Seminar Notes: Fitting an Antibody to a Gamma Carbonic Anhydrase Family Protein

The target was a gamma carbonic anhydrase family protein, from a family of enzymes typically built as trimers of left-handed beta helices; the sequence used here may be one domain of it.

Target sequence: MIYSFEQNSPDTSKMAFIAPSASIIGKVYVGAYTSVWFNATVRGDFSSITIGDYSNIQDNCVIHVSKDLPVTIGSNVSVGHAAIVHSATIGNNCIIGMGSIILDGSSIGDNCIVAAGSVVPPGKTFPAGHMIMGTPAKATRKLTEQEIEHIQKNAHAYYDLAVRSKLEFSPID

The binder was an antibody Fv, one heavy-chain and one light-chain variable domain, with residues numbered sequentially along each chain.

Starting design, heavy chain and light chain: VH: QVQLLQSGAELVRPGSSVKISCKASGYTFTLYYMHWVKQRPGQGLEWIGQIYPFHGITHYNGNFRDKATLTADKSSSTAYMHLSSLTSEDSAVYFCARFRFIGTEKTYWGQGTLVTVSA VL: DIQMTQSPASLSVSVGETVTITCRASENIRGNLIWYQQKQGKSPQLLVYAADELEDGVPSRFSGSGSGTQYSLKINSLQSEDFGSYYCQHITFASATFGAGTKLEIK

Modelled complex:
Amino acid sequence: MIYSFEQNSPDTSKMAFIAPSASIIGKVYVGAYTSVWFNATVRGDFSSITIGDYSNIQDNCVIHVSKDLPVTIGSNVSVGHAAIVHSATIGNNCIIGMGSIILDGSSIGDNCIVAAGSVVPPGKTFPAGHMIMGTPAKATRKLTEQEIEHIQKNAHAYYDLAVRSKLEFSPID
Amino acid sequence: QVQLLQSGAELVRPGSSVKISCKASGYTFTLYYMHWVKQRPGQGLEWIGQIYPFHGITHYNGNFRDKATLTADKSSSTAYMHLSSLTSEDSAVYFCARFRFIGTEKTYWGQGTLVTVSA
Amino acid sequence: DIQMTQSPASLSVSVGETVTITCRASENIRGNLIWYQQKQGKSPQLLVYAADELEDGVPSRFSGSGSGTQYSLKINSLQSEDFGSYYCQHITFASATFGAGTKLEIK
């Protein structure tokens, strides 16, 4: 369901797919060919949320903001099942592993993988091209070219699935 | 070593069009946005737009939406910019560039392509 | 789109002086600001990234600072090779906006 809040309505006009049980609220912009999956919550009330193109917000994710601390998620990003992104900045072509927690003021560079179950501390900045894992998360190594290509292919696979999912349901718009 | 090699200078007439190329080497072309920048003589840098070669998705500066068309050929690792309906205002050096978005990655510029629109 | 307002537009100064160039963003950009130097007829060269990180090989007389919407590039003890144009830049997933530039002329 899509909700306005305090005169702010989500801009979802370019999305490939929104699951019926997803909730998108308030100051939210979502780019072209991006998908939001079942029971995900994207709530832009205290600040804004911007998500780029060809990204996917998987089942049961929570994307939320603190006052004056927006979320920016780039293009070609896969936010894995049940991940939490709270007032953080995520670059292009990233995987945010399932069940991970990305905290306020943190920054994930382009072409990164955050391993499943990791906790990214508040204010922590990670350079591009790294595997990020642990509780608290650390950059453990550089990614190979094949791993970076895998991120890209994963996002494309979710785009293909989103298009098929839209065709299997009645059009939302 | 990353290189962005642009096509040579163009001398064209008003009302015509031009296509500039930017061949990338030394990195995986499909993983990064390619940007285009205009600079008229004695003037500042003006961002034209970007393309993500993997999908072909583009974003444009609104001032260029009806002027520039960006494309990319993945098999040759080459980005293209097509400029239409040329006027004297389009006489400039045009750069391709790979900018960093987040993190500590390096920025790379092409050498620039001079386009002269002459009556 | 985020607007970048750069000032001053031009500056005429002597060797040895200290120069400050400013860039204001229309919204909070969280330190995602880059400074370039461009000499006549050349491609821009990166000086500072992430608002205050000096690129390798850039002289220590250059420094960047700022946060939120307000950023500055400072050149201490100006040298003759520092003349040229300077630009700030902010990049998003959908744009790469430049300031209008500052032309630095040596008296």

Everything said here about structure or binding was computed; none of it was measured.

In the starting model, the heavy chain did most of the work. Its first two CDR loops sat against a target helix, where heavy-chain T28 hydrogen-bonded to target E145, heavy-chain L31 packed on target I148 and Q152, and heavy-chain F54 also packed on target Q152. Nearby, heavy-chain H55 packed on target Y54 and hydrogen-bonded to target N76. The third heavy-chain loop reached the target's loops, with heavy-chain F101 on target N92 and heavy-chain I102 against target T89, G91 and G109. The light chain added two contacts: R30 at target L69 and P70, and F93 at target Y29, T50 and G52. Each candidate below changed one or two residues of the running best, which at first was this starting design.

The first candidate carried heavy-chain T28L, in CDR-H1. The T28L variant's affinity for the target was predicted to decrease, and by a large margin, so the starting design stayed the running best. Threonine had hydrogen-bonded to target E145; with leucine, the modelling gave no dependable placement, so no new contacts could be read. A likely reason is that leucine's side chain is purely hydrophobic and cannot hydrogen-bond to that acidic residue.

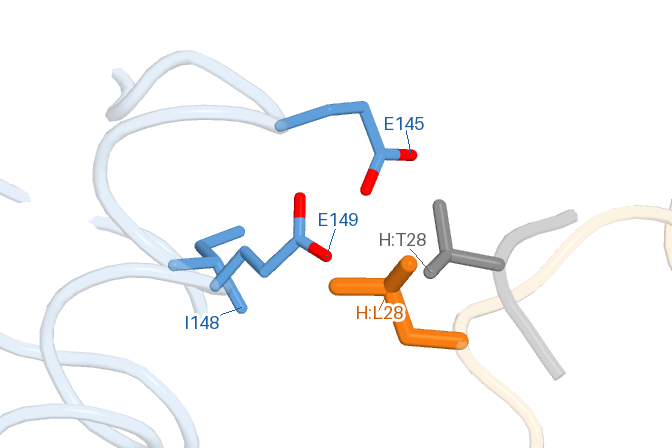
Close-up of heavy-chain T28L near target E145, I148 and E149, with the old side chain in gray, the new one in orange and the target's residues in blue. Dashes in these pictures mark polar contacts in a single prediction; the text goes by what most predictions agree on, which may be fewer bonds.

The next candidate carried heavy-chain H55S, in CDR-H2. Predicted summary for H55S: a setback, and a large one; the replacement was not carried forward. Histidine had packed on target Y54 and hydrogen-bonded to target N76, and the serine version settled into no reliable pose. Serine is polar but small, so it probably could not replace the packing of the histidine ring.

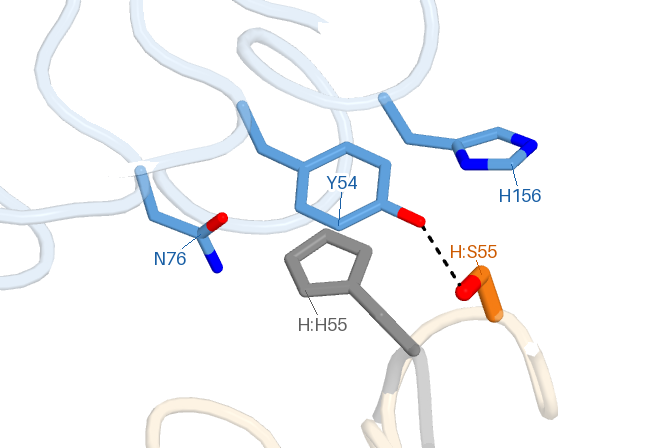
Close-up of heavy-chain H55S near target Y54, N76 and H156.

Then came heavy-chain F54Y, the neighboring residue in CDR-H2. The F54Y variant showed improved predicted binding to the target, and it became the running best. Phenylalanine had packed on target Q152; tyrosine kept that contact and added target H156. Elsewhere, heavy-chain Y33 gained a hydrogen bond to target D53 and packing on target S75, and heavy-chain Y52 gained a hydrogen bond to target N76. Tyrosine keeps the aromatic ring and adds a polar hydroxyl, which plausibly suits a surface made of glutamine and histidine.

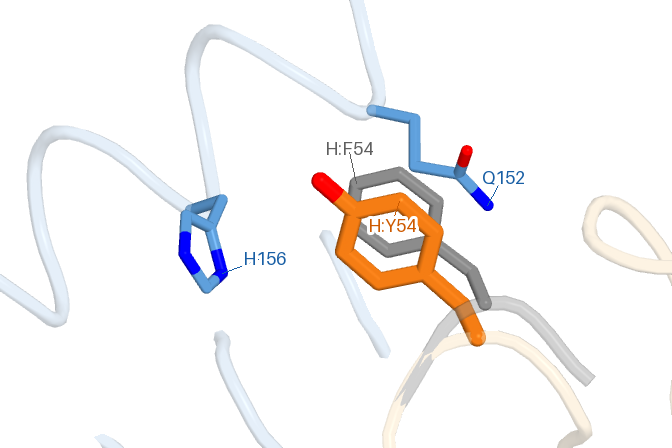
Close-up of heavy-chain F54Y near target Q152 and H156.

The following candidate combined two replacements, heavy-chain I57M in CDR-H2 and light-chain R30N in CDR-L1. For the I57M and R30N variant, the predicted strength of binding grew, and both replacements were carried forward. Heavy-chain I57 had packed on target Y33, D53 and Y54, whereas M57 kept only D53. Light-chain R30 had hydrogen-bonded to the backbone of target P70 and S87 while packing on P70, and N30 kept only the packing. Heavy-chain L31 gained target E149 and light-chain F93 gained target D53, but heavy-chain Y33 lost its contacts with target D53 and S75, and light-chain F93 lost target Y29. On balance the contacts did not explain the gain, and neither replacement could be credited alone.

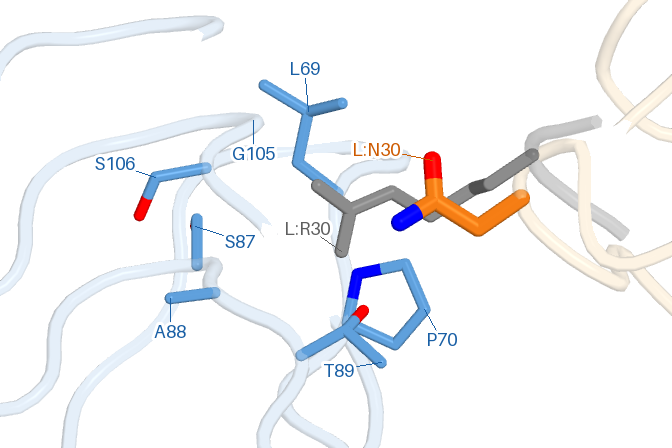
Close-up of light-chain R30N near target P70, S87 and T89.

Next was heavy-chain I102V, in CDR-H3. The I102V variant's affinity for the target was predicted to increase, and valine entered the running best. Both side chains packed on target T89, G91 and G109, and both residues kept a backbone-to-backbone hydrogen bond with target D110. The only recorded difference was elsewhere, where light-chain N30 lost its packing on target P70. Valine is slightly smaller than isoleucine and just as hydrophobic, which explains why it was tolerated but not why it was predicted to be better.

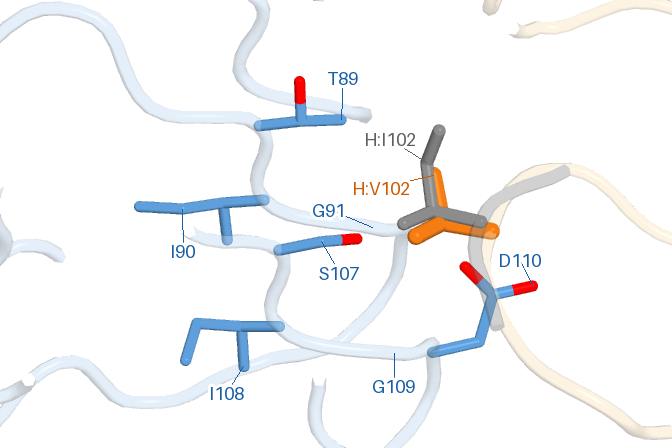
Close-up of heavy-chain I102V near target T89, G91, G109 and D110.

Position 55 of the heavy chain returned with H55R. Predicted summary for H55R: a setback, again a large one, and histidine stayed. Histidine was still packing on target Y54 and hydrogen-bonding to target N76, and arginine gave no trustworthy placement. Serine had been too small to replace the ring; arginine is large and polar but not aromatic. Taken together, the two results suggest that this spot favors a side chain that is both aromatic and able to hydrogen-bond.

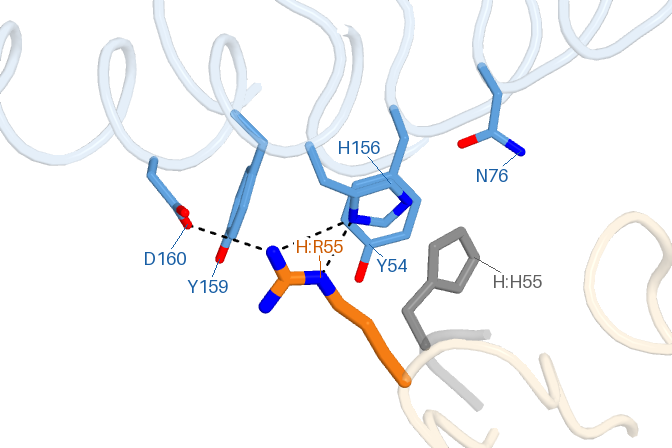
Close-up of heavy-chain H55R near target Y54, N76 and H156.

Another paired candidate carried heavy-chain T28H and Y33F, both in CDR-H1. The T28H and Y33F variant showed much reduced predicted binding to the target, and the running best was unchanged. Before the change, T28 had hydrogen-bonded to target E145, while Y33 had hydrogen-bonded to and packed on target S75. No dependable pose emerged afterward. Phenylalanine lacks tyrosine's hydroxyl, so losing the bond to target S75 may have contributed, but the two replacements were never separated.

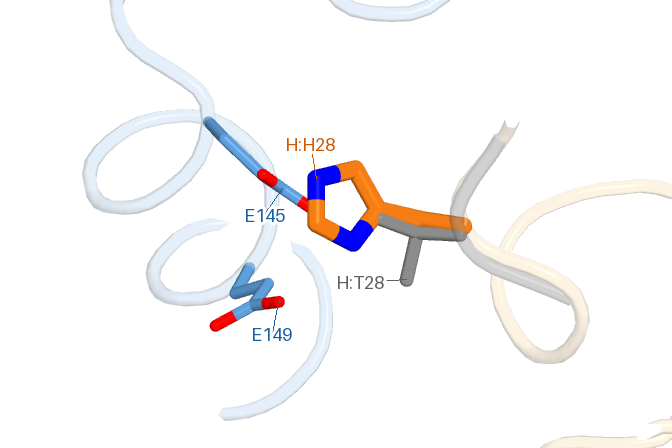
Close-up of heavy-chain T28H, laid onto the earlier design's pose, near target E145 and E149.

Heavy-chain Y52L, in CDR-H2, followed. For the Y52L variant, the predicted strength of binding shrank greatly, and tyrosine was kept. Y52 had hydrogen-bonded to target N76 and Q152 and packed on N76; the leucine version could not be placed reliably. Leucine is hydrophobic and cannot make side-chain hydrogen bonds, a likely handicap between two polar target residues.

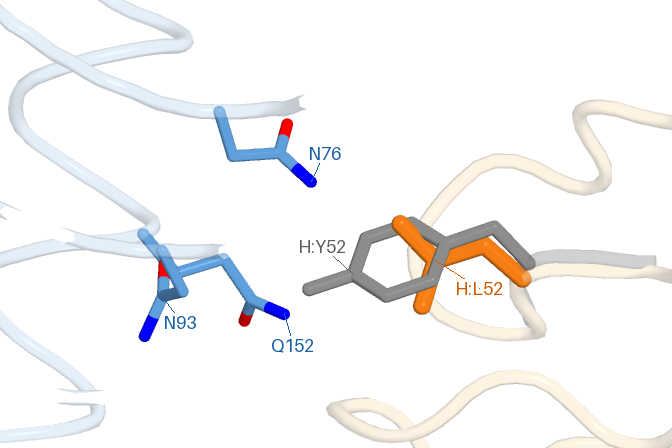
Close-up of heavy-chain Y52L, laid onto the earlier design's pose, near target N76, N93 and Q152.

Attention then moved to the light chain, with F93N in CDR-L3. The F93N variant's affinity for the target was predicted to decrease sharply, and phenylalanine remained. It had packed on target T50, I51, G52 and D53, and asparagine yielded no dependable pose. Asparagine is smaller and polar, so it probably gave up the hydrophobic contact made there.

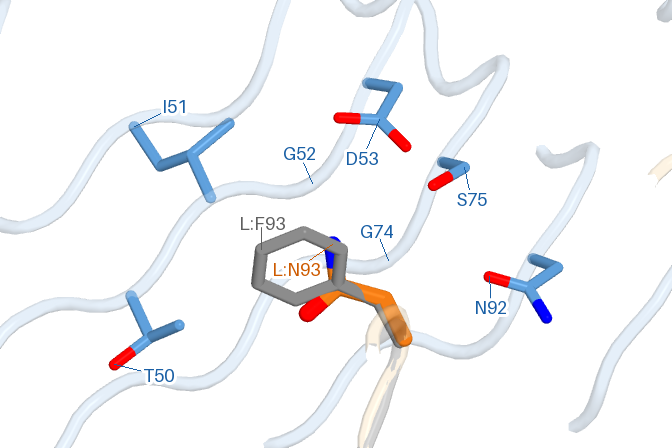
Close-up of light-chain F93N, laid onto the earlier design's pose, near target T50, I51, G52 and D53.

Heavy-chain R100E, in CDR-H3, reversed a charge. Predicted summary for R100E: an improvement, and a large one, making it the new running best. Arginine had held no steady contact with the target, whereas glutamate packed on target D110 and A128. Heavy-chain L31 gained target E145 but lost Q152, heavy-chain Y33 gained a hydrogen bond to target N76, and heavy-chain F101 gained target T72. These added contacts may account for part of the gain. Still, placing an acidic side chain beside acidic D110 is not an obvious match, and the contacts did not fully explain so large an effect.

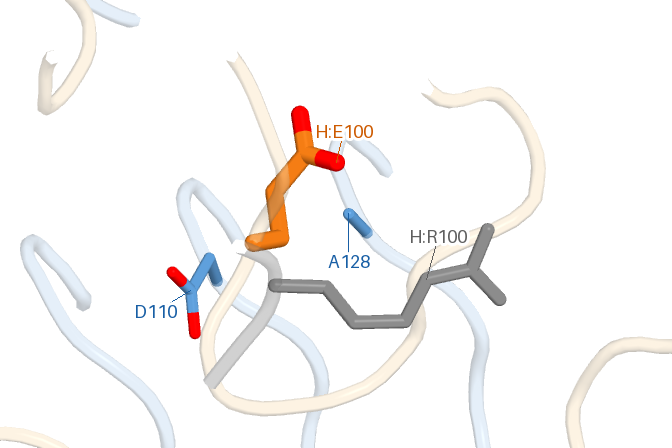
Close-up of heavy-chain R100E near target D110 and A128.

Light-chain position 93 came up again, now as F93L. The F93L variant showed essentially unchanged predicted binding to the target, and the running best kept phenylalanine. F93 had packed on target T50, G52, T72 and G74; leucine kept only G52 and G74, and heavy-chain Y33 lost its hydrogen bond to target N76. Leucine was tolerated where asparagine was not, which suggests that hydrophobic character matters more here than an aromatic ring.

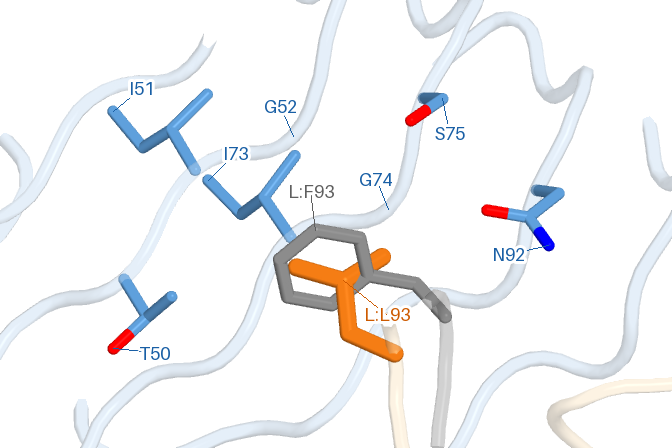
Close-up of light-chain F93L near target T50, G52 and G74.

Heavy-chain F101P, in CDR-H3, was next. For the F101P variant, the predicted strength of binding shrank greatly, and it was not adopted. F101 had packed on target T72, T89, G91 and N92, and its backbone had hydrogen-bonded to target D110. Proline only packed on D110. New light-chain hydrogen bonds, from N28 to the backbone of target D68 and from N30 to target T89, did not rescue it. The likely cost was the loss of a broad aromatic side chain together with the backbone bond.

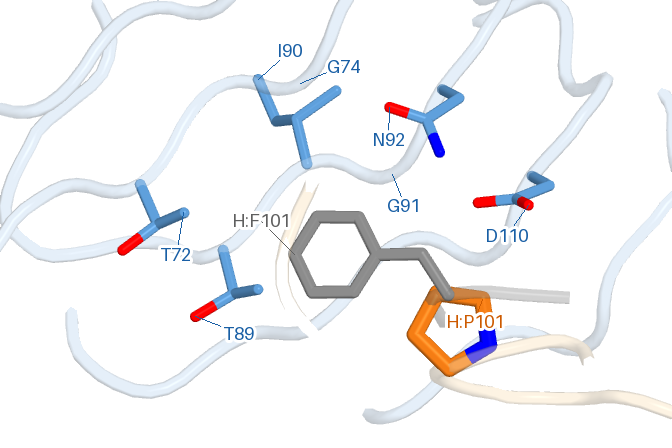
Close-up of heavy-chain F101P near target T72, T89, G91, N92 and D110.

Heavy-chain E105D, also in CDR-H3, shortened a side chain but kept its charge. The E105D variant's affinity for the target was predicted to be maintained, and the running best stayed as it was. Glutamate had packed on target P127, a contact that aspartate hardly made. Heavy-chain F101 gained target G74, while light-chain F93 lost T72. The P127 contact therefore seems to contribute little.

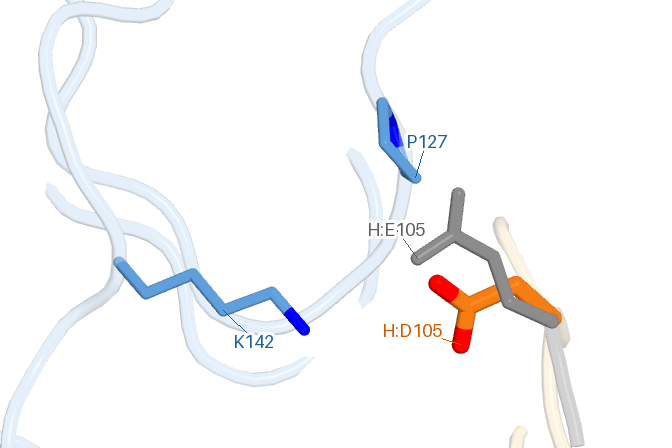
Close-up of heavy-chain E105D near target P127 and K142.

Position 101 was then revisited with heavy-chain F101H. Predicted summary for F101H: a neutral change, so phenylalanine was retained. Histidine gave up packing on target T72, T89 and G91 but kept N92, added side-chain hydrogen bonds to N92 and D110, and preserved the backbone bond to D110. Unlike proline, it is aromatic, and its new polar contacts plausibly offset the lost packing.

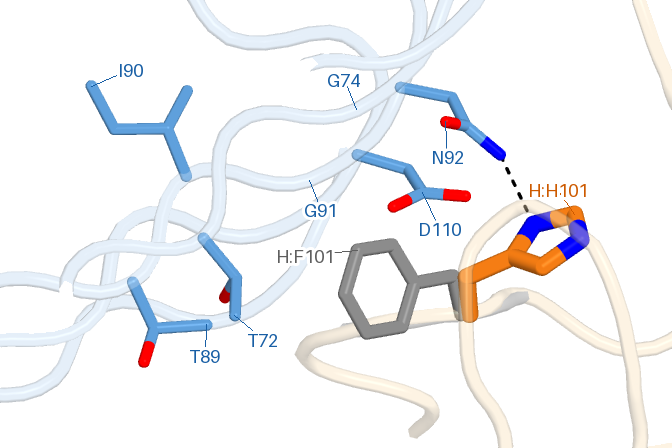
Close-up of heavy-chain F101H near target T72, T89, G91, N92 and D110.

One more pair was heavy-chain L31E in CDR-H1 with heavy-chain Y54M in CDR-H2. The L31E and Y54M variant showed much reduced predicted binding to the target, and neither replacement was kept. L31 had packed on target E145, I148 and E149, and heavy-chain Y54 on target Q152 and H156; the double variant gave no reliable pose. A glutamate facing target E145 and E149 would probably meet charge repulsion, though the pair does not show how much each replacement cost.

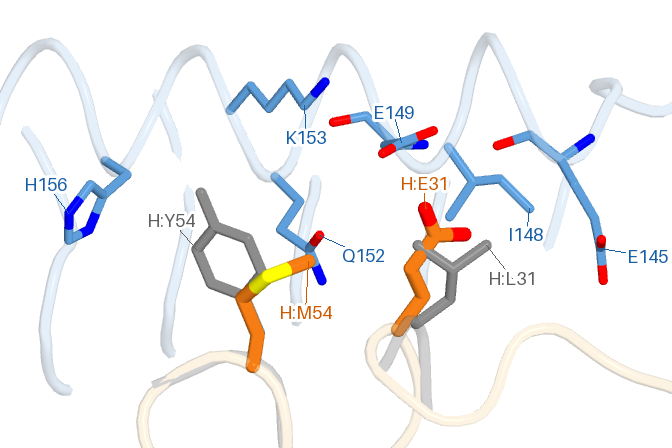
Close-up of heavy-chain L31E and Y54M, laid onto the earlier design's pose, near target E145, I148, E149, Q152 and H156.

That left the R100E candidate as the overall best, predicted to bind far better than the starting design. It carried heavy-chain F54Y, I57M, R100E and I102V, and light-chain R30N.

Final design, heavy chain and light chain: VH: QVQLLQSGAELVRPGSSVKISCKASGYTFTLYYMHWVKQRPGQGLEWIGQIYPYHGMTHYNGNFRDKATLTADKSSSTAYMHLSSLTSEDSAVYFCARFEFVGTEKTYWGQGTLVTVSA VL: DIQMTQSPASLSVSVGETVTITCRASENINGNLIWYQQKQGKSPQLLVYAADELEDGVPSRFSGSGSGTQYSLKINSLQSEDFGSYYCQHITFASATFGAGTKLEIK

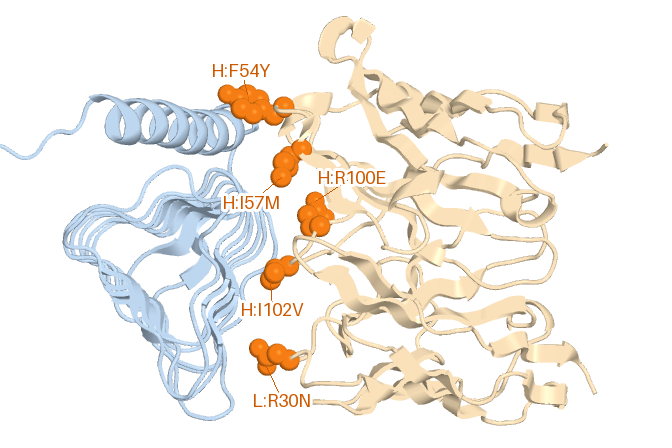
The whole final complex, with the target in pale blue, the binder in pale orange and the side chains that differ from the start as orange spheres.

What does this target want from a binder? Along its helix, the predictions favor threonine at heavy-chain 28, facing target E145, and tyrosine at heavy-chain 54, against Q152 and H156. Hydrophobic leucine at heavy-chain 31 suits I148, and an acidic side chain there looks risky beside E145 and E149, though that was tried only in a pair. Around target N76, they favor tyrosine at heavy-chain 52 and histidine at heavy-chain 55, where neither serine nor arginine would do. Tyrosine at heavy-chain 33 also appears useful, but its replacement was never tested alone.

In CDR-H3, the predictions favor an aromatic residue at 101, either phenylalanine or histidine, and disfavor proline. They favor compact, hydrophobic valine at 102 and glutamate rather than arginine at 100, while 105 accepts either acidic residue. Light-chain 93 should stay hydrophobic, and asparagine is best avoided. Methionine at heavy-chain 57 and asparagine at light-chain 30 came as a pair, so their separate value remains open. So does that of heavy-chain T30 and H59, which hydrogen-bonded to target Q152 and D53 in the final model but were never varied.